Student: A protein surface that mixes acidic, basic and oily side chains poses a chemical problem: whatever covers it must make up for the water it strips from each charge. How does an antibody Fv manage that on the DSBA oxidoreductase from Streptomyces?

The target sequence is: MTMSESSPAAAAAPVLDVWCELQCPDCRTALDDLRALRARYGDRLELRLRHFPLEKHRHSFAAAQAAEEALEQEQGWAYVEAVLGRVEELDRRGEPFLIEVARELGLDAEEFDTALIDGRHILIVDADHAEGKAIGVTGTPTYVIGGERLDGGKSQEGLRERIEEIADRLLAARED

The starting Fv is: VH: QVQLQESGPGLVKPSQTLSLTCSFSGFSLSTGATSVGWIRQPSGKGLEWLAYIYSDGDTDYNPSLKSRLTISKDTSKNQVSLKITSVTAADTAVYFCARHEFGNFDYWGQGTLVTVSS VL: DIQMTQSTSSLSASVGDRVTITCRASQRISNYLAWYQQKPGKAVKLLIYYIDNLESGVPSRFSGSGSGTDYTLTISSLQQEDFATYFCQQGYDEPWTFGQGTKLEIK

In silico complex, binder last:
Amino acid sequence: MTMSESSPAAAAAPVLDVWCELQCPDCRTALDDLRALRARYGDRLELRLRHFPLEKHRHSFAAAQAAEEALEQEQGWAYVEAVLGRVEELDRRGEPFLIEVARELGLDAEEFDTALIDGRHILIVDADHAEGKAIGVTGTPTYVIGGERLDGGKSQEGLRERIEEIADRLLAARED
Amino acid sequence: QVQLQESGPGLVKPSQTLSLTCSFSGFSLSTGATSVGWIRQPSGKGLEWLAYIYSDGDTDYNPSLKSRLTISKDTSKNQVSLKITSVTAADTAVYFCARHEFGNFDYWGQGTLVTVSS
Amino acid sequence: DIQMTQSTSSLSASVGDRVTITCRASQRISNYLAWYQQKPGKAVKLLIYYIDNLESGVPSRFSGSGSGTDYTLTISSLQQEDFATYFCQQGYDEPWTFGQGTKLEIK
Repeated sequence: MTMSESSPAAAAAPVLDVWCELQCPDCRTALDDLRALRARYGDRLELRLRHFPLEKHRHSFAAAQAAEEALEQEQGWAYVEAVLGRVEELDRRGEPFLIEVARELGLDAEEFDTALIDGRHILIVDADHAEGKAIGVTGTPTYVIGGERLDGGKSQEGLRERIEEIADRLLAARED
Repeated sequence: QVQLQESGPGLVKPSQTLSLTCSFSGFSLSTGATSVGWIRQPSGKGLEWLAYIYSDGDTDYNPSLKSRLTISKDTSKNQVSLKITSVTAADTAVYFCARHEFGNFDYWGQGTLVTVSS
Repeated sequence: DIQMTQSTSSLSASVGDRVTITCRASQRISNYLAWYQQKPGKAVKLLIYYIDNLESGVPSRFSGSGSGTDYTLTISSLQQEDFATYFCQQGYDEPWTFGQGTKLEIK
């Protein structure tokens, strides 16, 4: 979980909320844009993972919980990228694959297994899902930045450029 | 205000097809985030899940009844329908529709009794 | 199929009593355990999801606990309106299955 903007210091960095789920092929495709945004903005733009598991994707809810555990172990996006890059293995193998990815990244795989068994992240994932529905998320990926929702579920063409336009405007406003 | 309401024929003769409709409000099946399904309860007995349908039209059926069940939706009317073919007295039950999310049936209708009798 | 067993079909108690209803799964179901309340003539209500999380609007006298295969629903101080039948349900794997129900009768 990324830090919230609850700290009141000088204007905080803009946040890009990325609504996704880890069995989504479109979220996998979006990784190129997310890498480009991270490379361009670094710490000047916070990419925040928001969970929108899909009921029809059998492992989507468990994978969201695993991503939260990875966030607590400070490798959340690395974990998300690793799982999405091998989405066919998640589809086939389920929770054992989620644990294997944690081990491959050097995370505490026994803590991952425990977290899925005891359900410590269920309520965070459930709260994200409820908020996503309330703000009109209908598919993944969906982006929210500067109060604007950008729907990537049908087409991702031009979305990175729009995100960059909004981010640049928000960053310019901070300097003024 | 999520609400679901079942409607059905009340009485059906053996060997006929039982048709049920669930009308709902306060949510839509236009997202992939939720599903609507059917559960039944024979008199004095437990609850038996029958089927549910997702926003994209994919379906899941209880394997013990799958050959006789068809679930469908009309998203523009916020309706989900269930058909059970070749009914017998064993199909006499109260039929509920309910919303399903991630293992939970969080909102239910009040149920409709269907009796299979000659 | 995962079988859910509620060994007690009927339970009598008085207003103010602490009541415990049990449920056993035929295998581990992680945290996918829900409790439902059914009253005659009314819609079934979800009370508790994911073992111990109260659904909105459910009184705090209801609580859930358990792990592995053994689960409980507790009513800490029974009220007149708690007369109902209670079902557990697993949401881990299809087909979704329910316990047979425990009817709570108030004396």

Tutor: We can follow it one change at a time, comparing each trial with the incumbent, the best design so far. The structures and the shifts in binding are all computed, and none is measured. Residues are numbered sequentially along each chain, without an antibody numbering scheme.

Student: What does heavy-chain p.Tyr54Trp do, in CDR-H2?

Tutor: Predicted affinity is lower than for the starting design. Tryptophan offers a larger ring system and gives up the phenolic hydroxyl, but neither design is placed reliably on the target, so contacts cannot explain the result.

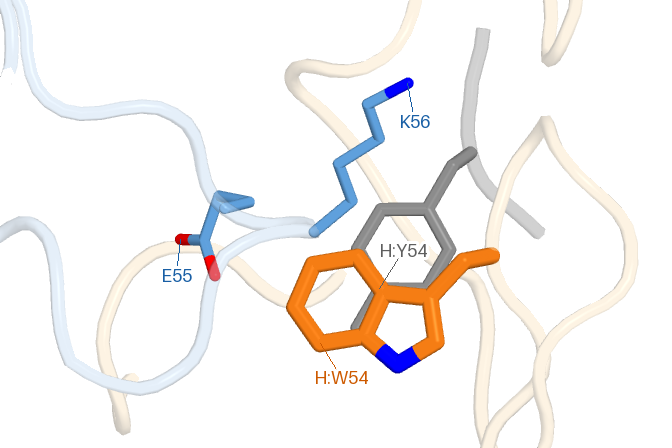
Heavy-chain p.Tyr54Trp, with the old side chain in gray, the new one in orange, and target Glu55 and Lys56 in blue. Only one of the repeated predictions is pictured each time, with dashes for its possible hydrogen bonds; the text goes by what most predictions agree on, which may be fewer bonds.

Student: And heavy-chain p.Ala33Phe, in CDR-H1?

Tutor: It is inferior by the score. A methyl side chain becomes a bulky aromatic one, and the binding geometry stays uncertain. The starting design remains the incumbent.

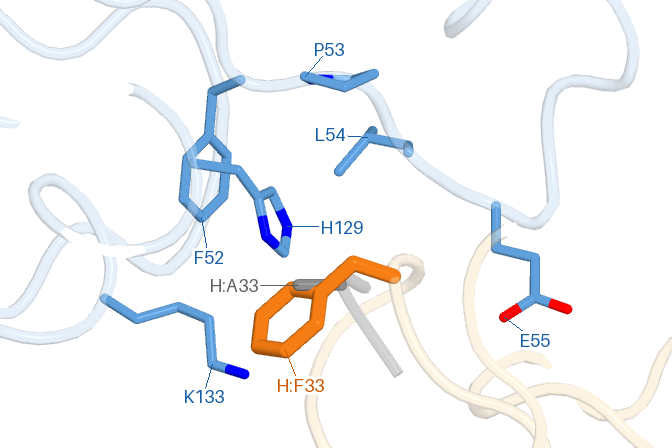
Heavy-chain p.Ala33Phe, with target residues including Phe52, Leu54, His129 and Lys133.

Student: What about light-chain p.Tyr32Arg, in CDR-L1?

Tutor: That gives lower predicted affinity. It trades an aromatic ring for a flexible, positive side chain. Without a dependable model of the complex, we cannot tell whether the lost ring or the added charge matters more.

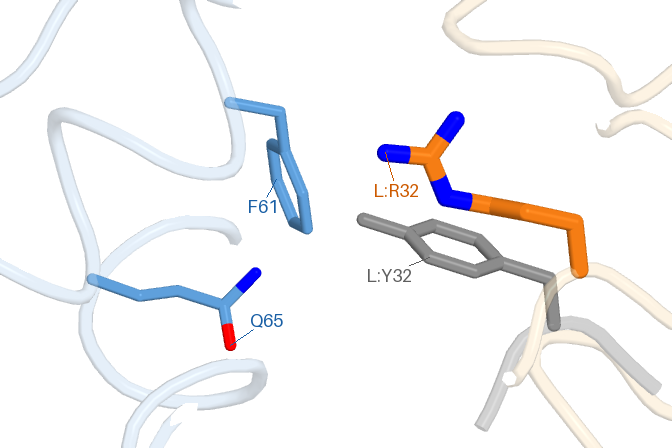
Light-chain p.Tyr32Arg, with target Phe61 and Gln65.

Student: How does heavy-chain p.Tyr54Arg fare?

Tutor: By the score it is inferior, again with no trustworthy placement. Both tryptophan and arginine fall short of tyrosine at this CDR-H2 position, so tyrosine stays.

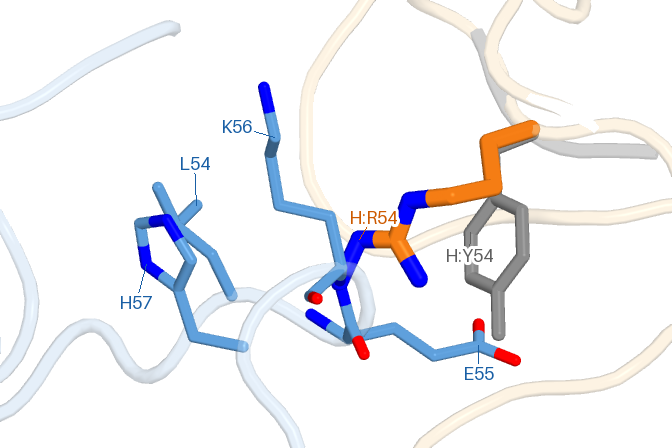
Heavy-chain p.Tyr54Arg, with target Leu54, Glu55, Lys56 and His57.

Student: What happens with light-chain p.Ser30Glu, in CDR-L1?

Tutor: Predicted affinity comes out lower. A small hydroxyl side chain gives way to a longer, negative one, but the docking is too uncertain to say what either meets.

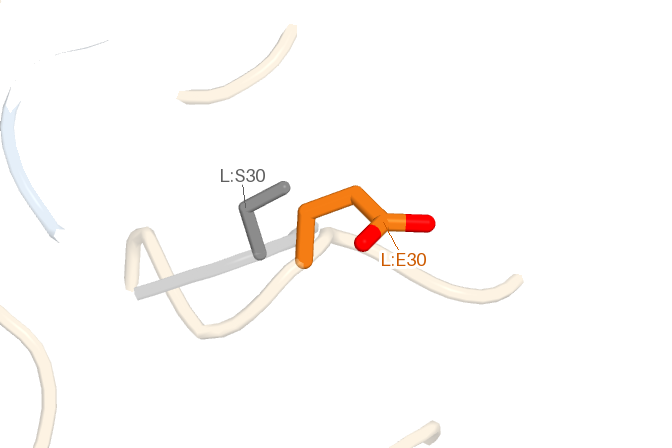
Light-chain p.Ser30Glu, with the old binder overlaid on the new pose.

Student: And heavy-chain p.Ala33Val?

Tutor: It too is inferior to the starting design by the score, and the Fv still has no settled position. Valine and phenylalanine together suggest that extra hydrophobic bulk does not help at this spot in CDR-H1.

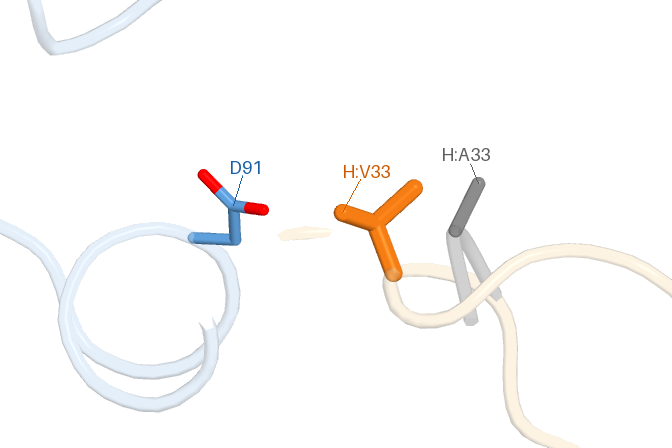
Heavy-chain p.Ala33Val, with target Asp91 and the old binder overlaid on the new pose.

Student: What about heavy-chain p.Ala33Asp?

Tutor: Predicted affinity is higher, and this design becomes the incumbent. Where the alanine version has no reliable placement, the aspartate forms a salt bridge with target Lys133. A plausible inference is that a short carboxylate gives CDR-H1 a polar anchor that alanine, valine and phenylalanine cannot supply.

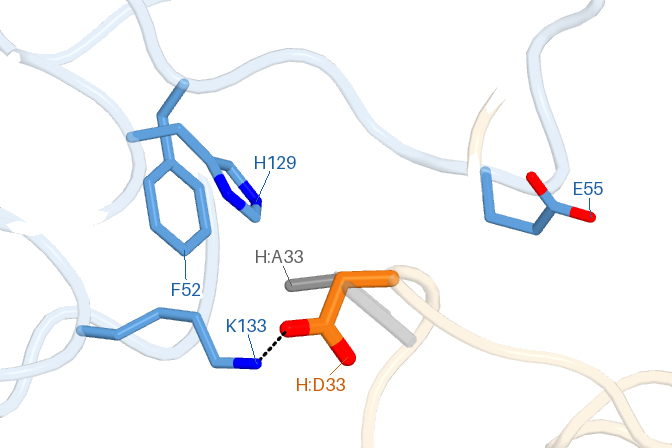
Heavy-chain p.Ala33Asp, with target Phe52, Glu55, His129 and Lys133.

Student: With that aspartate carried forward, what does light-chain p.Asn31Phe do?

Tutor: Predicted affinity is far higher, so the incumbent now carries both changes. The old CDR-L1 asparagine hydrogen-bonds to target Gln65 and the backbone of target Leu116, and rests against target Gly119 and Ile122. Phenylalanine gives up those hydrogen bonds and nestles against target Phe61, Ala62, Gln65 and Ile122.

This helical patch is largely nonpolar, so burying a ring there probably repays more than the amide's hydrogen bonds, which must compete with water. Hydrogen bonds also appear elsewhere, between heavy-chain Asp33 and the backbone of target Lys56, and between light-chain Tyr49 and target Asp126. Some of the gain may therefore come from how the whole Fv sits.

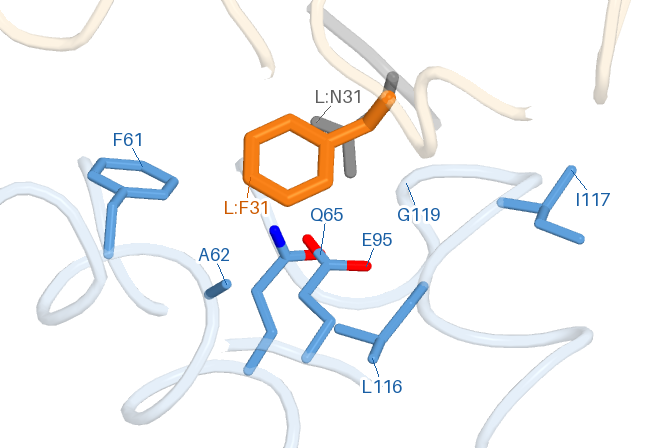
Light-chain p.Asn31Phe, with target residues including Phe61, Ala62, Gln65 and Leu116.

Student: How about light-chain p.Ser30Thr, next door?

Tutor: It is inferior to the incumbent by the score. Serine hydrogen-bonds to target Glu95, whereas threonine only grazes target Glu95, Leu116 and Ile117. Light-chain Tyr92 switches from lying against that glutamate to hydrogen-bonding with it, which apparently does not compensate. Threonine still has a hydroxyl, so perhaps its extra methyl keeps that group from pointing the same way.

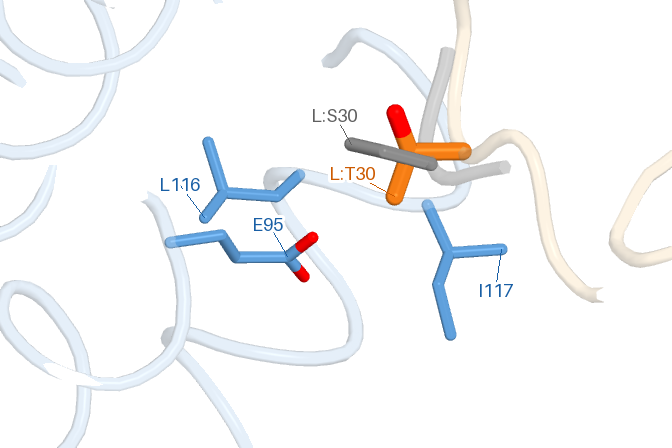
Light-chain p.Ser30Thr, with target Glu95, Leu116 and Ile117.

Student: What comes of heavy-chain p.Glu101Arg, a charge reversal in CDR-H3?

Tutor: Predicted affinity is lower. The glutamate only brushes target Glu55, and arginine merely skims target Glu55 and His129, forming no salt bridge.

Meanwhile, CDR-H1 shifts its contacts. Heavy-chain Gly32 gains a backbone-to-backbone hydrogen bond with target Glu55, and heavy-chain Asp33 gains a salt bridge with target Lys133. However, that aspartate loses its packing against target Leu54 and Glu55 and its hydrogen bond to the latter's backbone. The exchange may cost more than it returns.

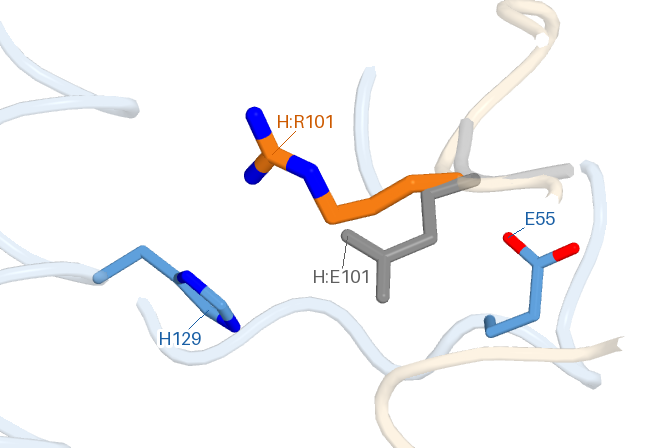
Heavy-chain p.Glu101Arg, with target Glu55 and His129.

Student: And light-chain p.Ser30Val?

Tutor: By the score, that is far inferior. Valine lies against target Glu95 and Leu116 but cannot make serine's hydrogen bond to the glutamate. Heavy-chain Asp56 also loses its packing against target Lys56. Covering a carboxylate without offering a donor is probably costly, which could explain why valine fares worse than threonine. Glutamate, tried on the starting design, offers no donor either.

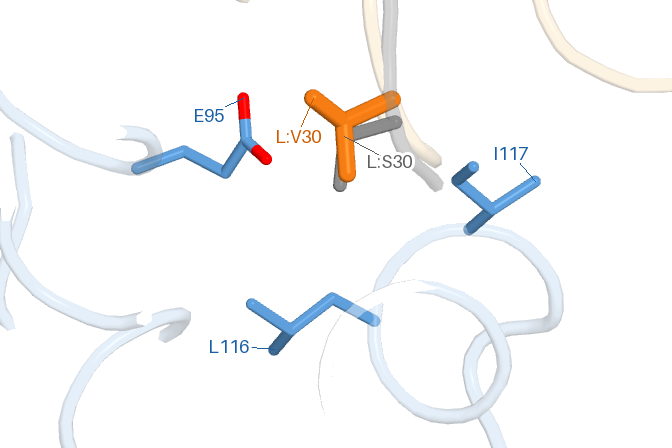
Light-chain p.Ser30Val, with target Glu95, Leu116 and Ile117.

Student: What does heavy-chain p.His100Arg do, in CDR-H3?

Tutor: Predicted affinity is essentially unchanged, and the incumbent keeps histidine. Its hydrogen bond to target Glu55 becomes a salt bridge with arginine. The added attraction may be offset by the cost of dehydrating a charge and restraining a long side chain.

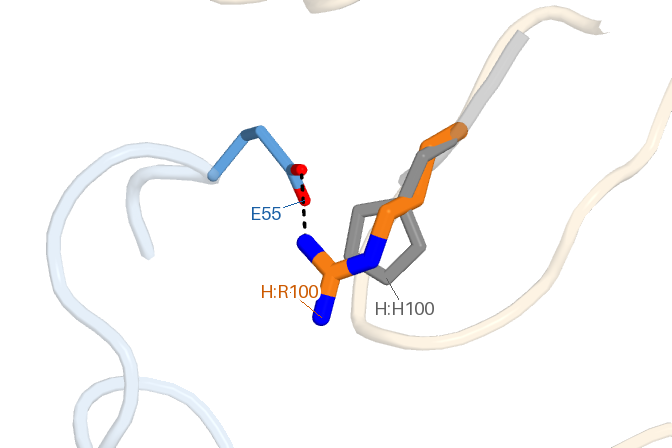
Heavy-chain p.His100Arg, with target Glu55.

Student: What about heavy-chain p.Asp58Trp, in CDR-H2?

Tutor: Here predicted affinity is much lower. The aspartate forms a salt bridge with target Lys56, and with tryptophan the Fv can no longer be placed with confidence. That suggests the charge pair helps locate the binder, although this trial cannot separate the lost charge from the added bulk.

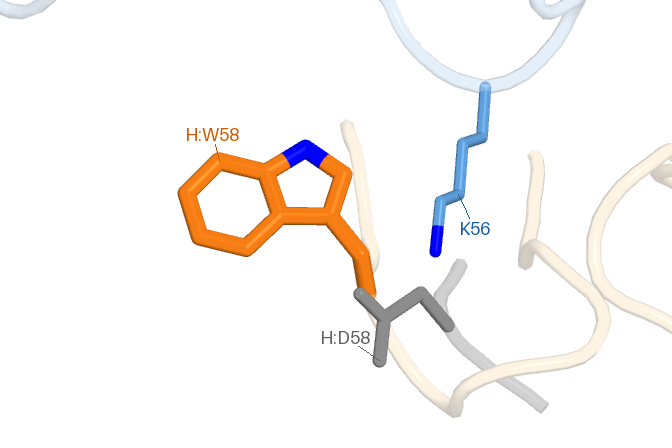
Heavy-chain p.Asp58Trp, with target Lys56.

Student: And heavy-chain p.Thr34Val, in CDR-H1?

Tutor: It is about level with the incumbent by the score, so threonine stays. The two side chains have similar shapes, and each makes only glancing contact with target Glu55. The hydroxyl seems to contribute little here.

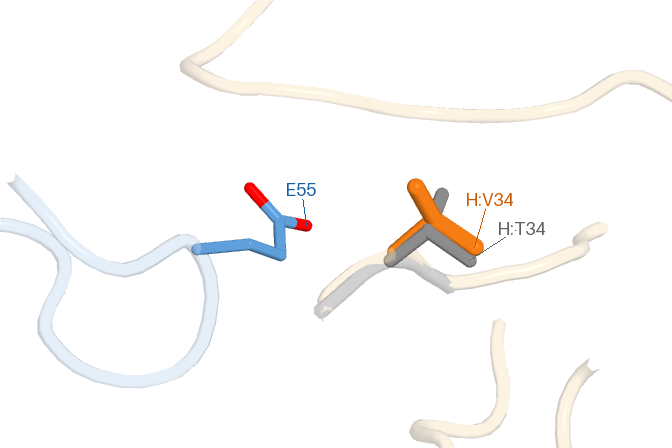
Heavy-chain p.Thr34Val, with target Glu55.

Student: Which design is best overall?

Tutor: The one carrying heavy-chain p.Ala33Asp and light-chain p.Asn31Phe. Its predicted affinity is far higher than the starting design's, and its interface is modelled with confidence.

Its sequence is: VH: QVQLQESGPGLVKPSQTLSLTCSFSGFSLSTGDTSVGWIRQPSGKGLEWLAYIYSDGDTDYNPSLKSRLTISKDTSKNQVSLKITSVTAADTAVYFCARHEFGNFDYWGQGTLVTVSS VL: DIQMTQSTSSLSASVGDRVTITCRASQRISFYLAWYQQKPGKAVKLLIYYIDNLESGVPSRFSGSGSGTDYTLTISSLQQEDFATYFCQQGYDEPWTFGQGTKLEIK

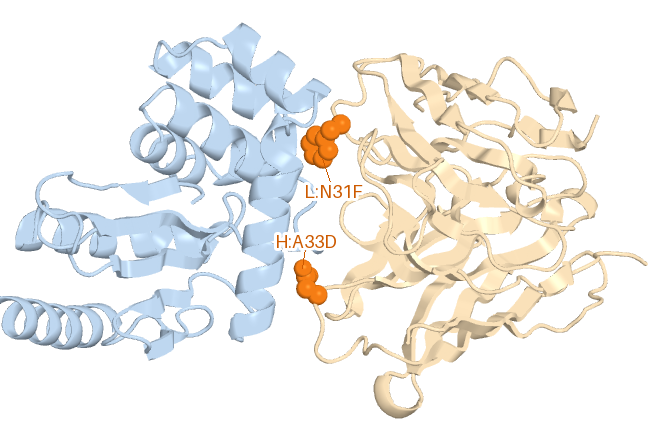
The whole final complex, with the target in pale blue, the binder in pale orange, and heavy-chain Asp33 and light-chain Phe31 as orange spheres.

Student: So what does this target want from a binder?

Tutor: The predictions favor an aromatic ring on the nonpolar patch and well-aimed polar partners for the charges around it. Light-chain Phe31 covers target Phe61 and Ile122, alongside light-chain Tyr50. Light-chain Ser30 supplies a small hydrogen-bond donor for target Glu95. Light-chain Arg28 pairs with target Glu95 and Asp113, and light-chain Asp93 with target Arg58, though no trial tests those pairs.

Along the target loop from Pro53 to Lys56, the predictions favor short acids and aromatic packing. Heavy-chain Asp33 hydrogen-bonds to the backbone of target Glu55 and Lys56 in the final model, which lacks its earlier bridge to target Lys133. Heavy-chain Asp56 and Asp58 pair with target Lys56, heavy-chain Ser35 and His100 hydrogen-bond to target Glu55, and heavy-chain Tyr54 and Phe102 lie against the loop.

They disfavor hydrophobic bulk at heavy-chain positions 33 and 58, branched or acidic side chains at light-chain position 30, and arginine at heavy-chain position 101. With less structural support, they also favor keeping heavy-chain Tyr54 and light-chain Tyr32. An extra salt bridge alone does not ensure higher predicted affinity, so weigh each new contact against what it displaces.